Reshaping a nanobody against a plasmid stabilization protein

The target, a plasmid stabilization protein from Spirochaetota or possibly one domain of it: MNLKYDKTFYNDLKKIKDKSLKNQIISMIEGIKNSSHFGEIKNIKKMTGYSVYYRIKLGDYRIGIKLENPTTVVLVRFNHRKDIYRNFP

The starting nanobody: QVKLEESGGGLVQAGRSLRLSCAASEHISSFLEMGWFRQAPGKERESVAVIIISSNQTSYADSVKGRFTISRDNAKKTLYLQMNSLKPEDTAVYYCAAVDSEYPSRTSWGQGTQVTVSS

This is the structural model for those sequences.
């Protein structure tokens, strides 16, 4: 999978100080890069009412993504589970 | 449970054509993505052709571009792979896959159909 990173995703990550959480995010990103199709992406669920917007669960956090084409995923948001449905897409 | 059944494989001479079919037990509109994958003996399974159902966007492996075409018939709940100008390197078991739209990790796979291309 090819990854693109939206400006909002970078801005969300700047707020993170927890090294363990940063490492978990890196591992999740590598998991997406190494996936050969969308079905290999773990802990993924559709955003209700949208055809190509999904979220990935990472503990109490959610990564908002867009499935741009069969080979490309855009990382858009990183929020706590309480905030993601308000802020994403 | 989604059931996928491939057909149309066989033994064929290089340069000839085959058309694979994948019959689904559900309407294709219920999937995020469908595709064809293949695995040769001793190799990892690889993507051949995929289609995002909502947009009809397709992607092909470089090795099959211009020779293979993915298509679908929603009324028949069937995905197709038209394979033209077949080469011995295309010899593999071909699998149909359907990615669930709500939970993509719930991917369904067919049993596979053997394609053997002789020189």
């Amino acid at each position: 999978m090819n990854l693109k990173y939206d400006k909002t995703f970078y801005n969300d990550l700047k707020k993170i100080k927890d090294k363990s959480l940063k490492n978990q995010i890196i591992s999740m990103i590598e998991g997406i890069k190494n996936s050969s199709h969308f079905g290999e992406i773990k802990n993924i669920k559709k955003m209700t009412g949208y055809s190509v917007y999904y979220r990935i669960k990472l503990g109490d956090y959610r990564i908002g993504i867009k499935l741009e084409n069969p080979t490309t995923v855009v990382l858009v948001r990183f929020n706590h589970r309480k905030d993601i449905y308000r802020n994403f897409p | 449970q989604v059931k996928l059944e491939e057909s149309g494989g066989g033994l064929v001479q290089a340069g000839r054509s085959l058309r694979l079919s994948c019959a689904a037990s559900e309407h294709i509109s219920s999937f995020l993505e469908m595709g064809w994958f293949r695995q040769a003996p001793g190799k990892e399974r690889e993507s051949v052709a995929v289609i995002i159902i909502s947009s009809n966007q397709t992607s092909y492996a470089d090795s099959v571009k211009g020779r293979f075409t993915i298509s679908r018939d929603n009324a028949k709940k069937t995905l197709y792979l038209q394979m033209n100008s077949l080469k011995p390197e295309d010899t593999a078991v071909y699998y149909c896959a359907a990615v669930d739209s709500e939970y993509p990790s719930r991917t369904s796979w067919g049993q596979g159909t053997q394609v053997t291309v002789s020189s």

The site spans the target's helical F38 and G39, strand residues I44 to K46, Y54 and L67 to N69, and loop residues including H37 and P70. Structures and outcomes here are all computed predictions, not measurements. Numbering runs sequentially along each chain, without an antibody scheme. Every change is to the nanobody, and each variant is compared with the current lead, initially the starting design.

What does T58E+S101F do? T58 in CDR2 grazes the target's P70, and the backbone of S101 in CDR3 hydrogen-bonds to the target's Y54. Result: the variant comes out far behind in the prediction. It has no reliable pose, and either the added charge or the bulky ring could be responsible.

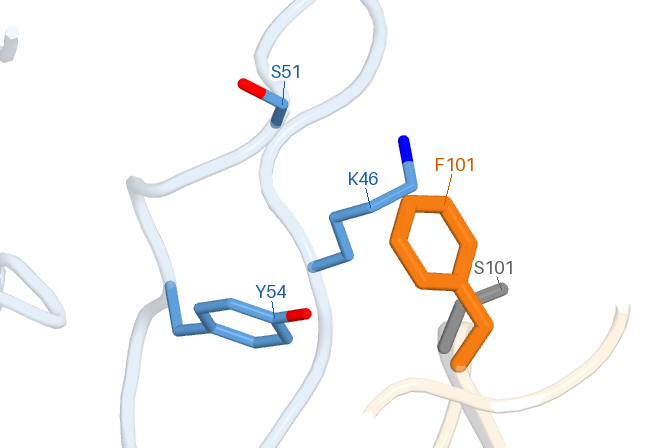
S101F beside the target's K46, S51 and Y54, with the old side chain gray, the new one orange and target residues blue. In every panel, a dashed line is a polar contact in that particular model; the text goes by what most predictions agree on, which may be fewer bonds.

How about P104Y? This CDR3 proline rests against the target's I44 and Y54. Result: it falls far behind, with no dependable placement. Proline is compact and restricts the backbone, so tyrosine may both crowd the site and loosen the loop.

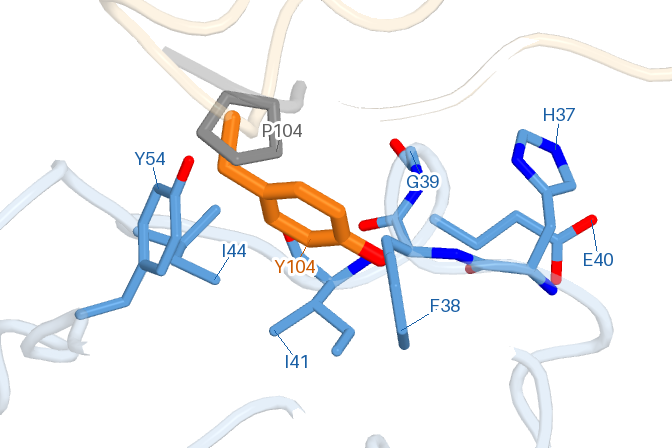
P104Y laid onto the earlier pose, near the target's F38, I44 and Y54.

What happens with Y103Q? Y103, also in CDR3, lies along the target's K45 and hydrogen-bonds to it. Result: the prediction puts it behind. Glutamine still touches K45 but loses the bond, and the nanobody's Q57 leaves the target's N69. A flat ring probably covers lysine's long side chain better.

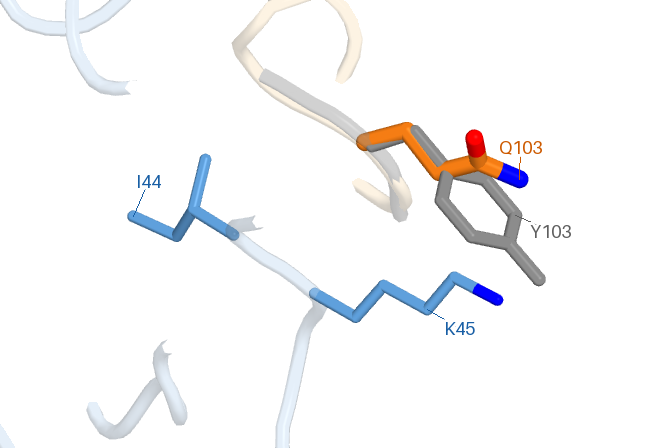
Y103Q with the target's I44 and K45.

Does E33N matter? E33 in CDR1 sits against the target's F38. Result: it comes out about level, and the lead stays. Asparagine only brushes the target's F38 and L67. Elsewhere, I52 shifts from the target's F38 to L67, P104 gains F38 and W109 gains H37, while Q57 leaves N69 and Y103 loses its hydrogen bond. Gains and losses may cancel.

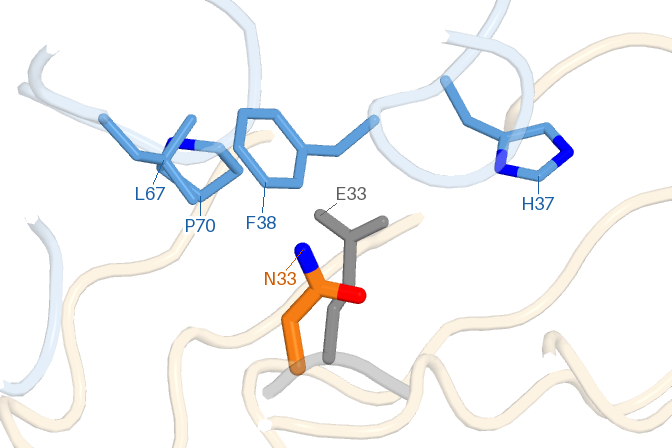
E33N among the target's H37, F38, L67 and P70.

What about S54K+Y103F? The nanobody's S54, in CDR2, skims the target's S51 and V52, while Y103 bonds to its K45. Result: this pair lands behind. The new lysine hardly reaches S51, and phenylalanine keeps the K45 contact without the hydrogen bond. The cost could lie in the missing hydroxyl or the added charge.

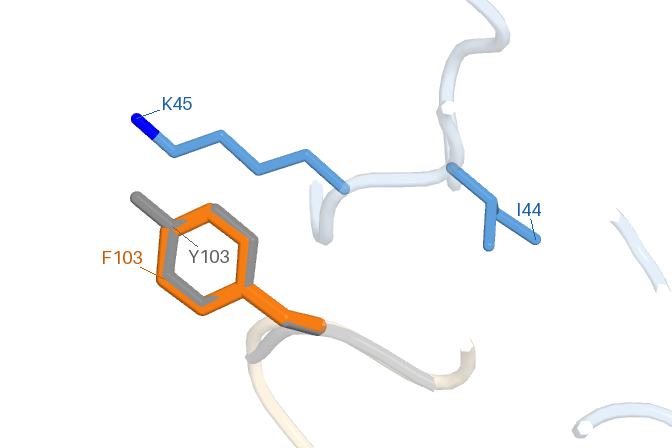
Y103F next to the target's I44 and K45.

Where does L32D land? L32 in CDR1 nestles among the target's F38, Y54 and L67. Result: far behind in the prediction, without a trustworthy pose. Burying a carboxylate in this hydrophobic patch would strip it of water, probably with little in return.

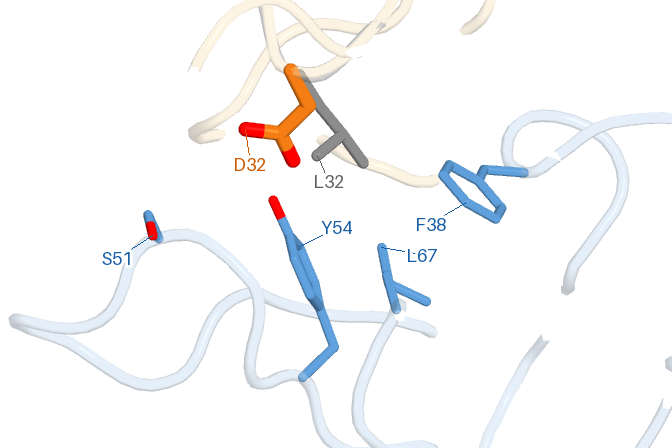
L32D laid onto the earlier pose, with the target's F38, Y54 and L67.

And L32D+S101P? This replaces the same leucine along with the serine whose backbone bonds to the target's Y54. Result: it also trails by a wide margin, with no reliable pose. L32D does that alone, so proline's own effect is unknown.

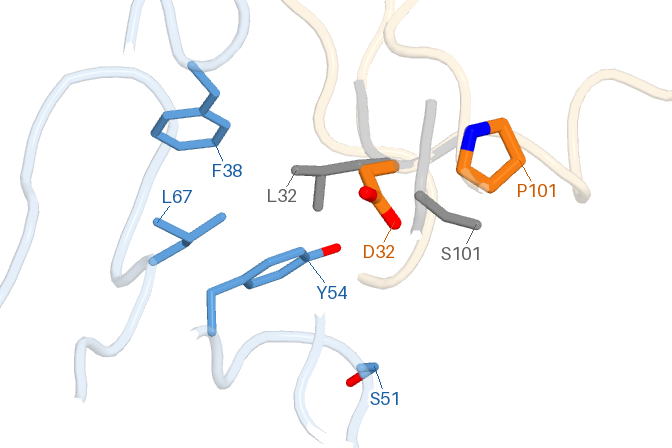
L32D+S101P laid onto the earlier pose, near the target's F38, Y54 and L67.

What does S105T bring? S105 in CDR3 lightly touches the target's G39, I41 and I44. Result: the variant drops far behind, with no convincing placement. Such light contacts don't explain so large an effect from one methyl group.

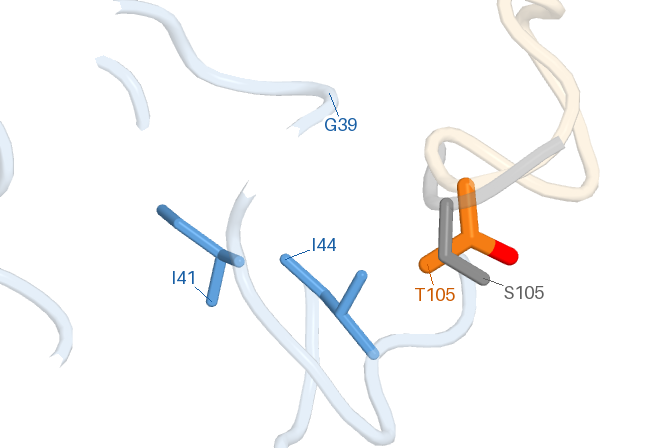
S105T near the target's G39, I41 and I44.

How does Q57R fare? Q57 in CDR2 leans on the target's N69 and P70. Result: the prediction places it far behind and finds no dependable pose. Arginine's long, charged side chain may fit this edge poorly, despite the target's acidic E68 nearby.

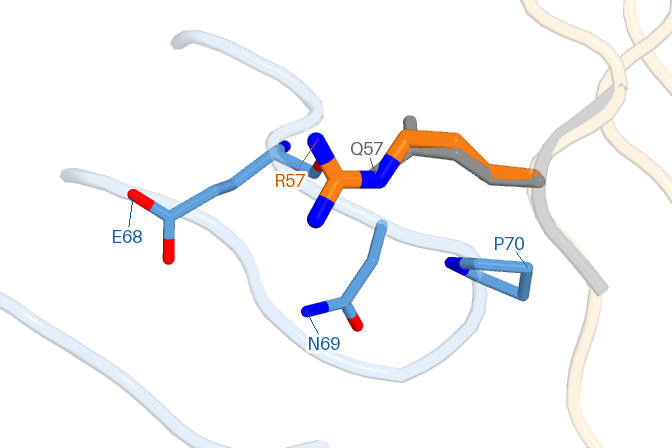
Q57R beside the target's E68, N69 and P70.

What comes of E33L? Again the residue replaced is the glutamate against the target's F38. Result: it comes out ahead and becomes the current lead. Leucine sits lightly by the target's F38 and L67, I52 moves from F38 to L67, and P104 gains F38. E102's salt bridge to the target's K46 and Y103's hydrogen bond both go. Asparagine also removed the charge and caused similar shifts without a gain, so a nonpolar side chain seems to be what suits this hydrophobic neighborhood.

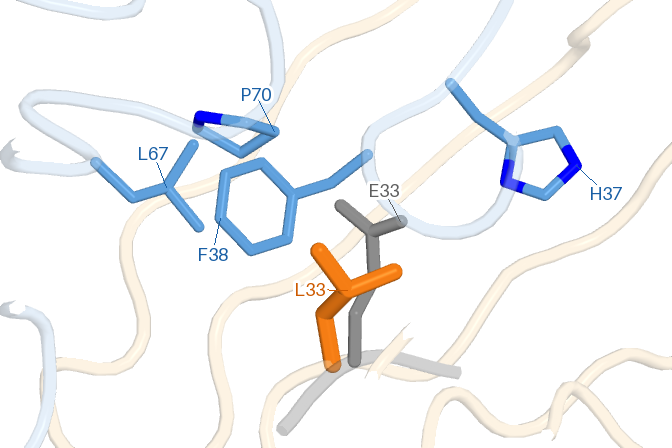
E33L with the target's H37, F38, L67 and P70.

What about Q57L+S105M? In the current lead, Q57 hydrogen-bonds to the backbone of the target's E68, and S105 still skims G39, I41 and I44. Result: the pair finishes behind. Methionine reaches the target's I41 and K42, but leucine cannot make the bond and only grazes E68 and P70. The new packing may not repay that loss.

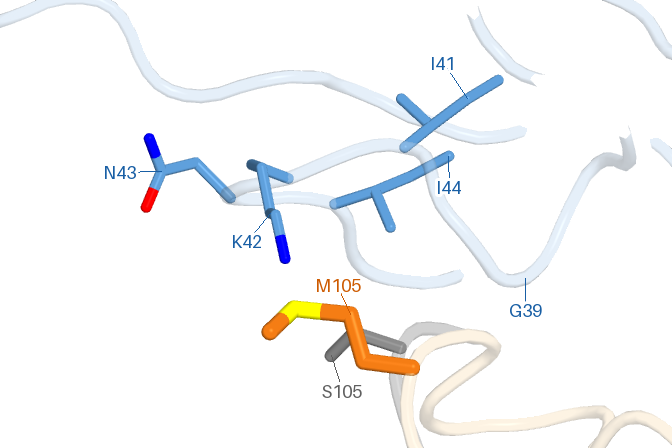
S105M near the target's G39, I41, K42 and I44.

How does S105L do? It replaces that same lightly engaged serine. Result: far behind. Leucine meets the target's E40, while E102 regains its salt bridge to the target's K46 but loses their backbone-to-backbone hydrogen bond. The larger residue may pull CDR3 out of alignment with the target's strand.

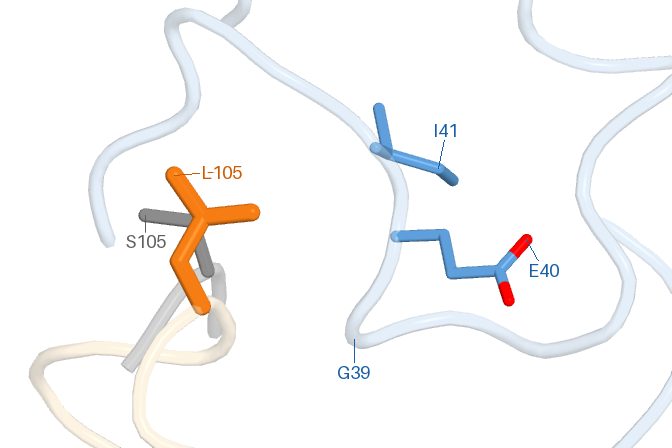
S105L beside the target's G39, E40 and I41.

What follows from Y103R+T107I? Y103 lies on the target's K45, and T107 in CDR3 on its H37. Result: the variant comes out behind. Arginine puts positive charge close to K45, and isoleucine scarcely touches H37, though E102's salt bridge returns. Repulsion is a plausible cause, but neither change is tested alone.

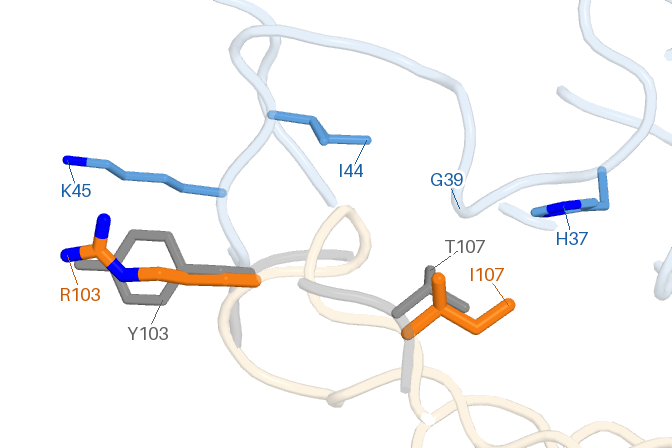
Y103R+T107I with the target's H37, G39, I44 and K45.

How about I52F+T58Y? I52 in CDR2 fits against the target's L67, N69 and P70, and T58 just reaches P70. Result: the prediction leaves it far behind, with no reliable pose. Two added rings may crowd this surface, more plausibly at the closely packed position 52.

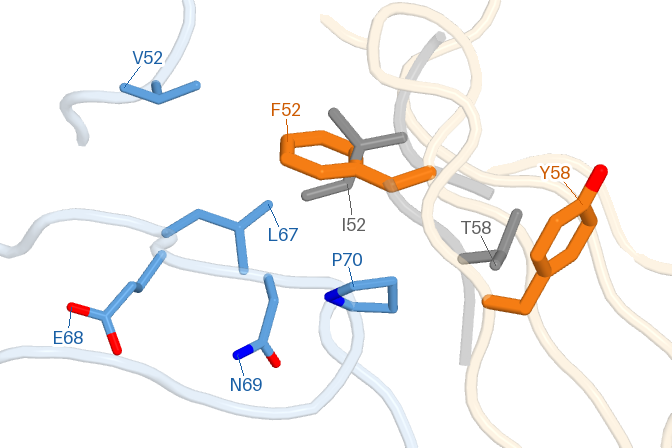
I52F+T58Y around the target's L67, E68, N69 and P70.

What does L32F+T107S do? L32 occupies the target's F38, Y54 and L67 patch, and T107 contacts its H37. Result: it ends up far behind and cannot be placed confidently. Phenylalanine is hydrophobic but may be the wrong shape for the patch, though serine could share the blame.

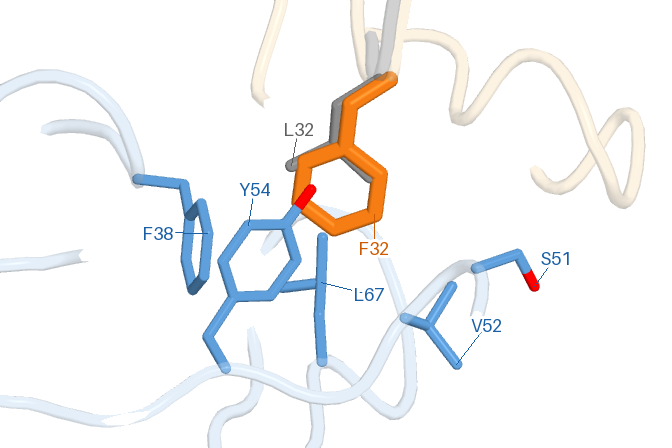
L32F laid onto the earlier pose, among the target's F38, Y54 and L67.

And Q57K+S105Y? Q57 bonds to the target's E68 backbone, and S105 brushes its G39, I41 and I44. Result: this one falls behind. Lysine keeps the bond, tyrosine only grazes G39, and E102's salt bridge reappears. These contacts don't clearly account for the drop.

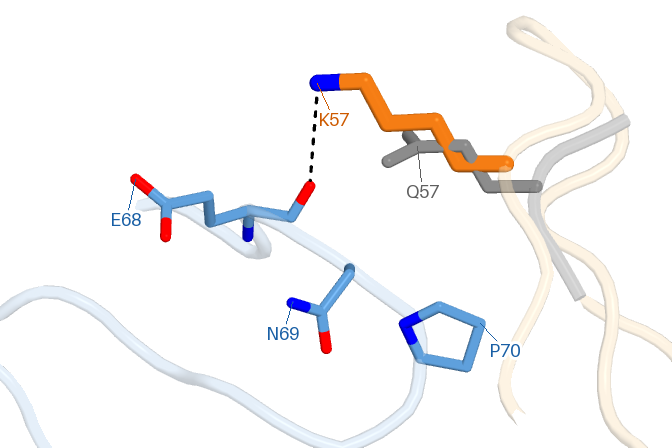
Q57K with the target's E68, N69 and P70.

Where does T58L+T107V land? T58 sits at the fringe of the target's P70, and T107 against its H37. Result: ahead in the prediction, so both changes join the lead. Leucine remains marginal at P70, while valine settles on the target's G39 as the nanobody's V99 leaves it. Valine's methyl groups may suit the exposed backbone of glycine, but the credit can't be divided.

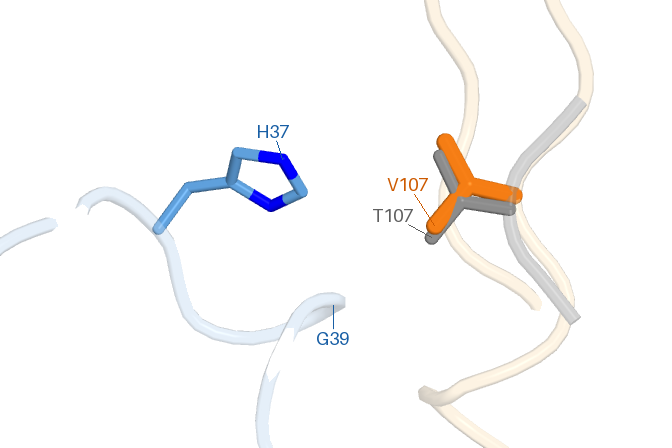
T107V near the target's H37 and G39.

What happens with S59A+S101D? S59 in CDR2 rests on the target's P70, and S101 bonds to its Y54 only through the backbone. Result: the pair comes out ahead, and both are carried forward. Alanine keeps the P70 contact. Aspartate retains the backbone bond, adds another hydrogen bond to Y54, and lies against the target's K46 in a salt bridge. V99 regains G39, while L33 leaves F38 and L67. The new polar pairing is the likelier reason, although alanine may contribute.

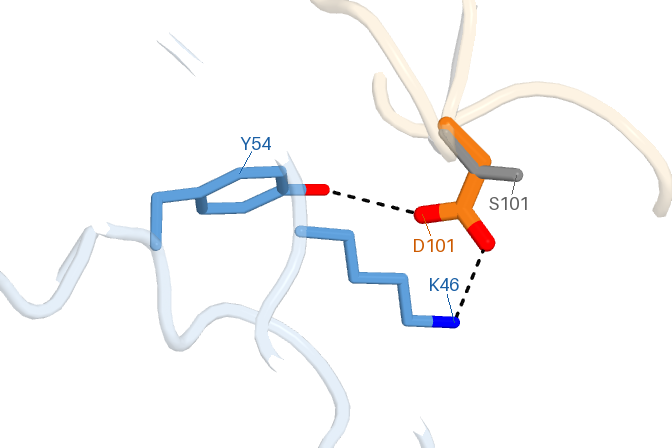
S101D with the target's K46 and Y54.

What about I52T+V107I? I52 contacts the target's L67, N69 and P70, and V107 covers its G39. Result: the variant slips far behind, without a dependable pose. Threonine offers less nonpolar surface and isoleucine needs more room, so either could be responsible.

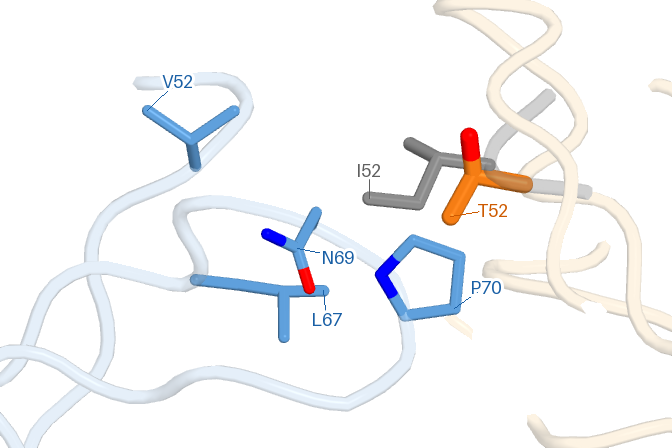
I52T beside the target's V52, L67, N69 and P70.

The best design overall carries E33L+T58L+S59A+S101D+T107V. It comes out far ahead of the start in the prediction, with a confidently modelled interface.

Its sequence: QVKLEESGGGLVQAGRSLRLSCAASEHISSFLLMGWFRQAPGKERESVAVIIISSNQLAYADSVKGRFTISRDNAKKTLYLQMNSLKPEDTAVYYCAAVDDEYPSRVSWGQGTQVTVSS

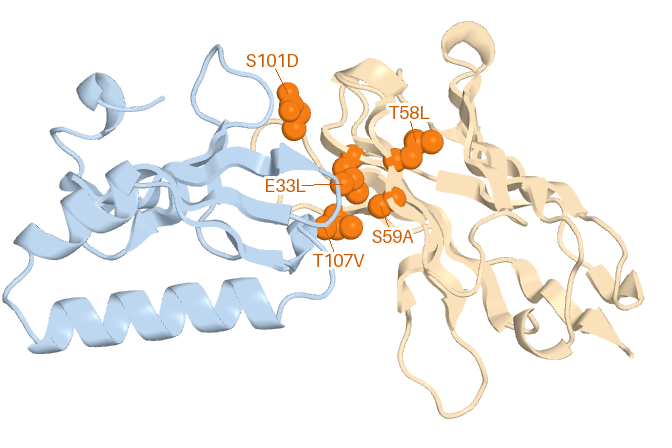
The final complex, with the target pale blue, the nanobody pale orange and side chains that differ from the start as orange spheres.

The predictions favor a binder that fits the target's F38, Y54 and L67 patch closely, with leucine at 32 and proline at 104. They also favor modest nonpolar side chains around the target's P70, at 33, 50, 52 and 59, with glutamine at 57 reaching the E68 backbone. Valines at 99 and 107 cover the target's G39, and framework F37 meets its H37.

Along the target's lysine-bearing strand, the favored arrangement is aspartate at 101 pairing with K46 and Y54, the backbone of E102 bonded to K46, and tyrosine at 103 lying on K45. The predictions argue against charge at 32, a large ring at 104, arginine at 57 and anything larger than serine at 105. On the weaker evidence of paired changes, they also discourage aromatic rings at 32 and 52, and positive charge facing the target's K45.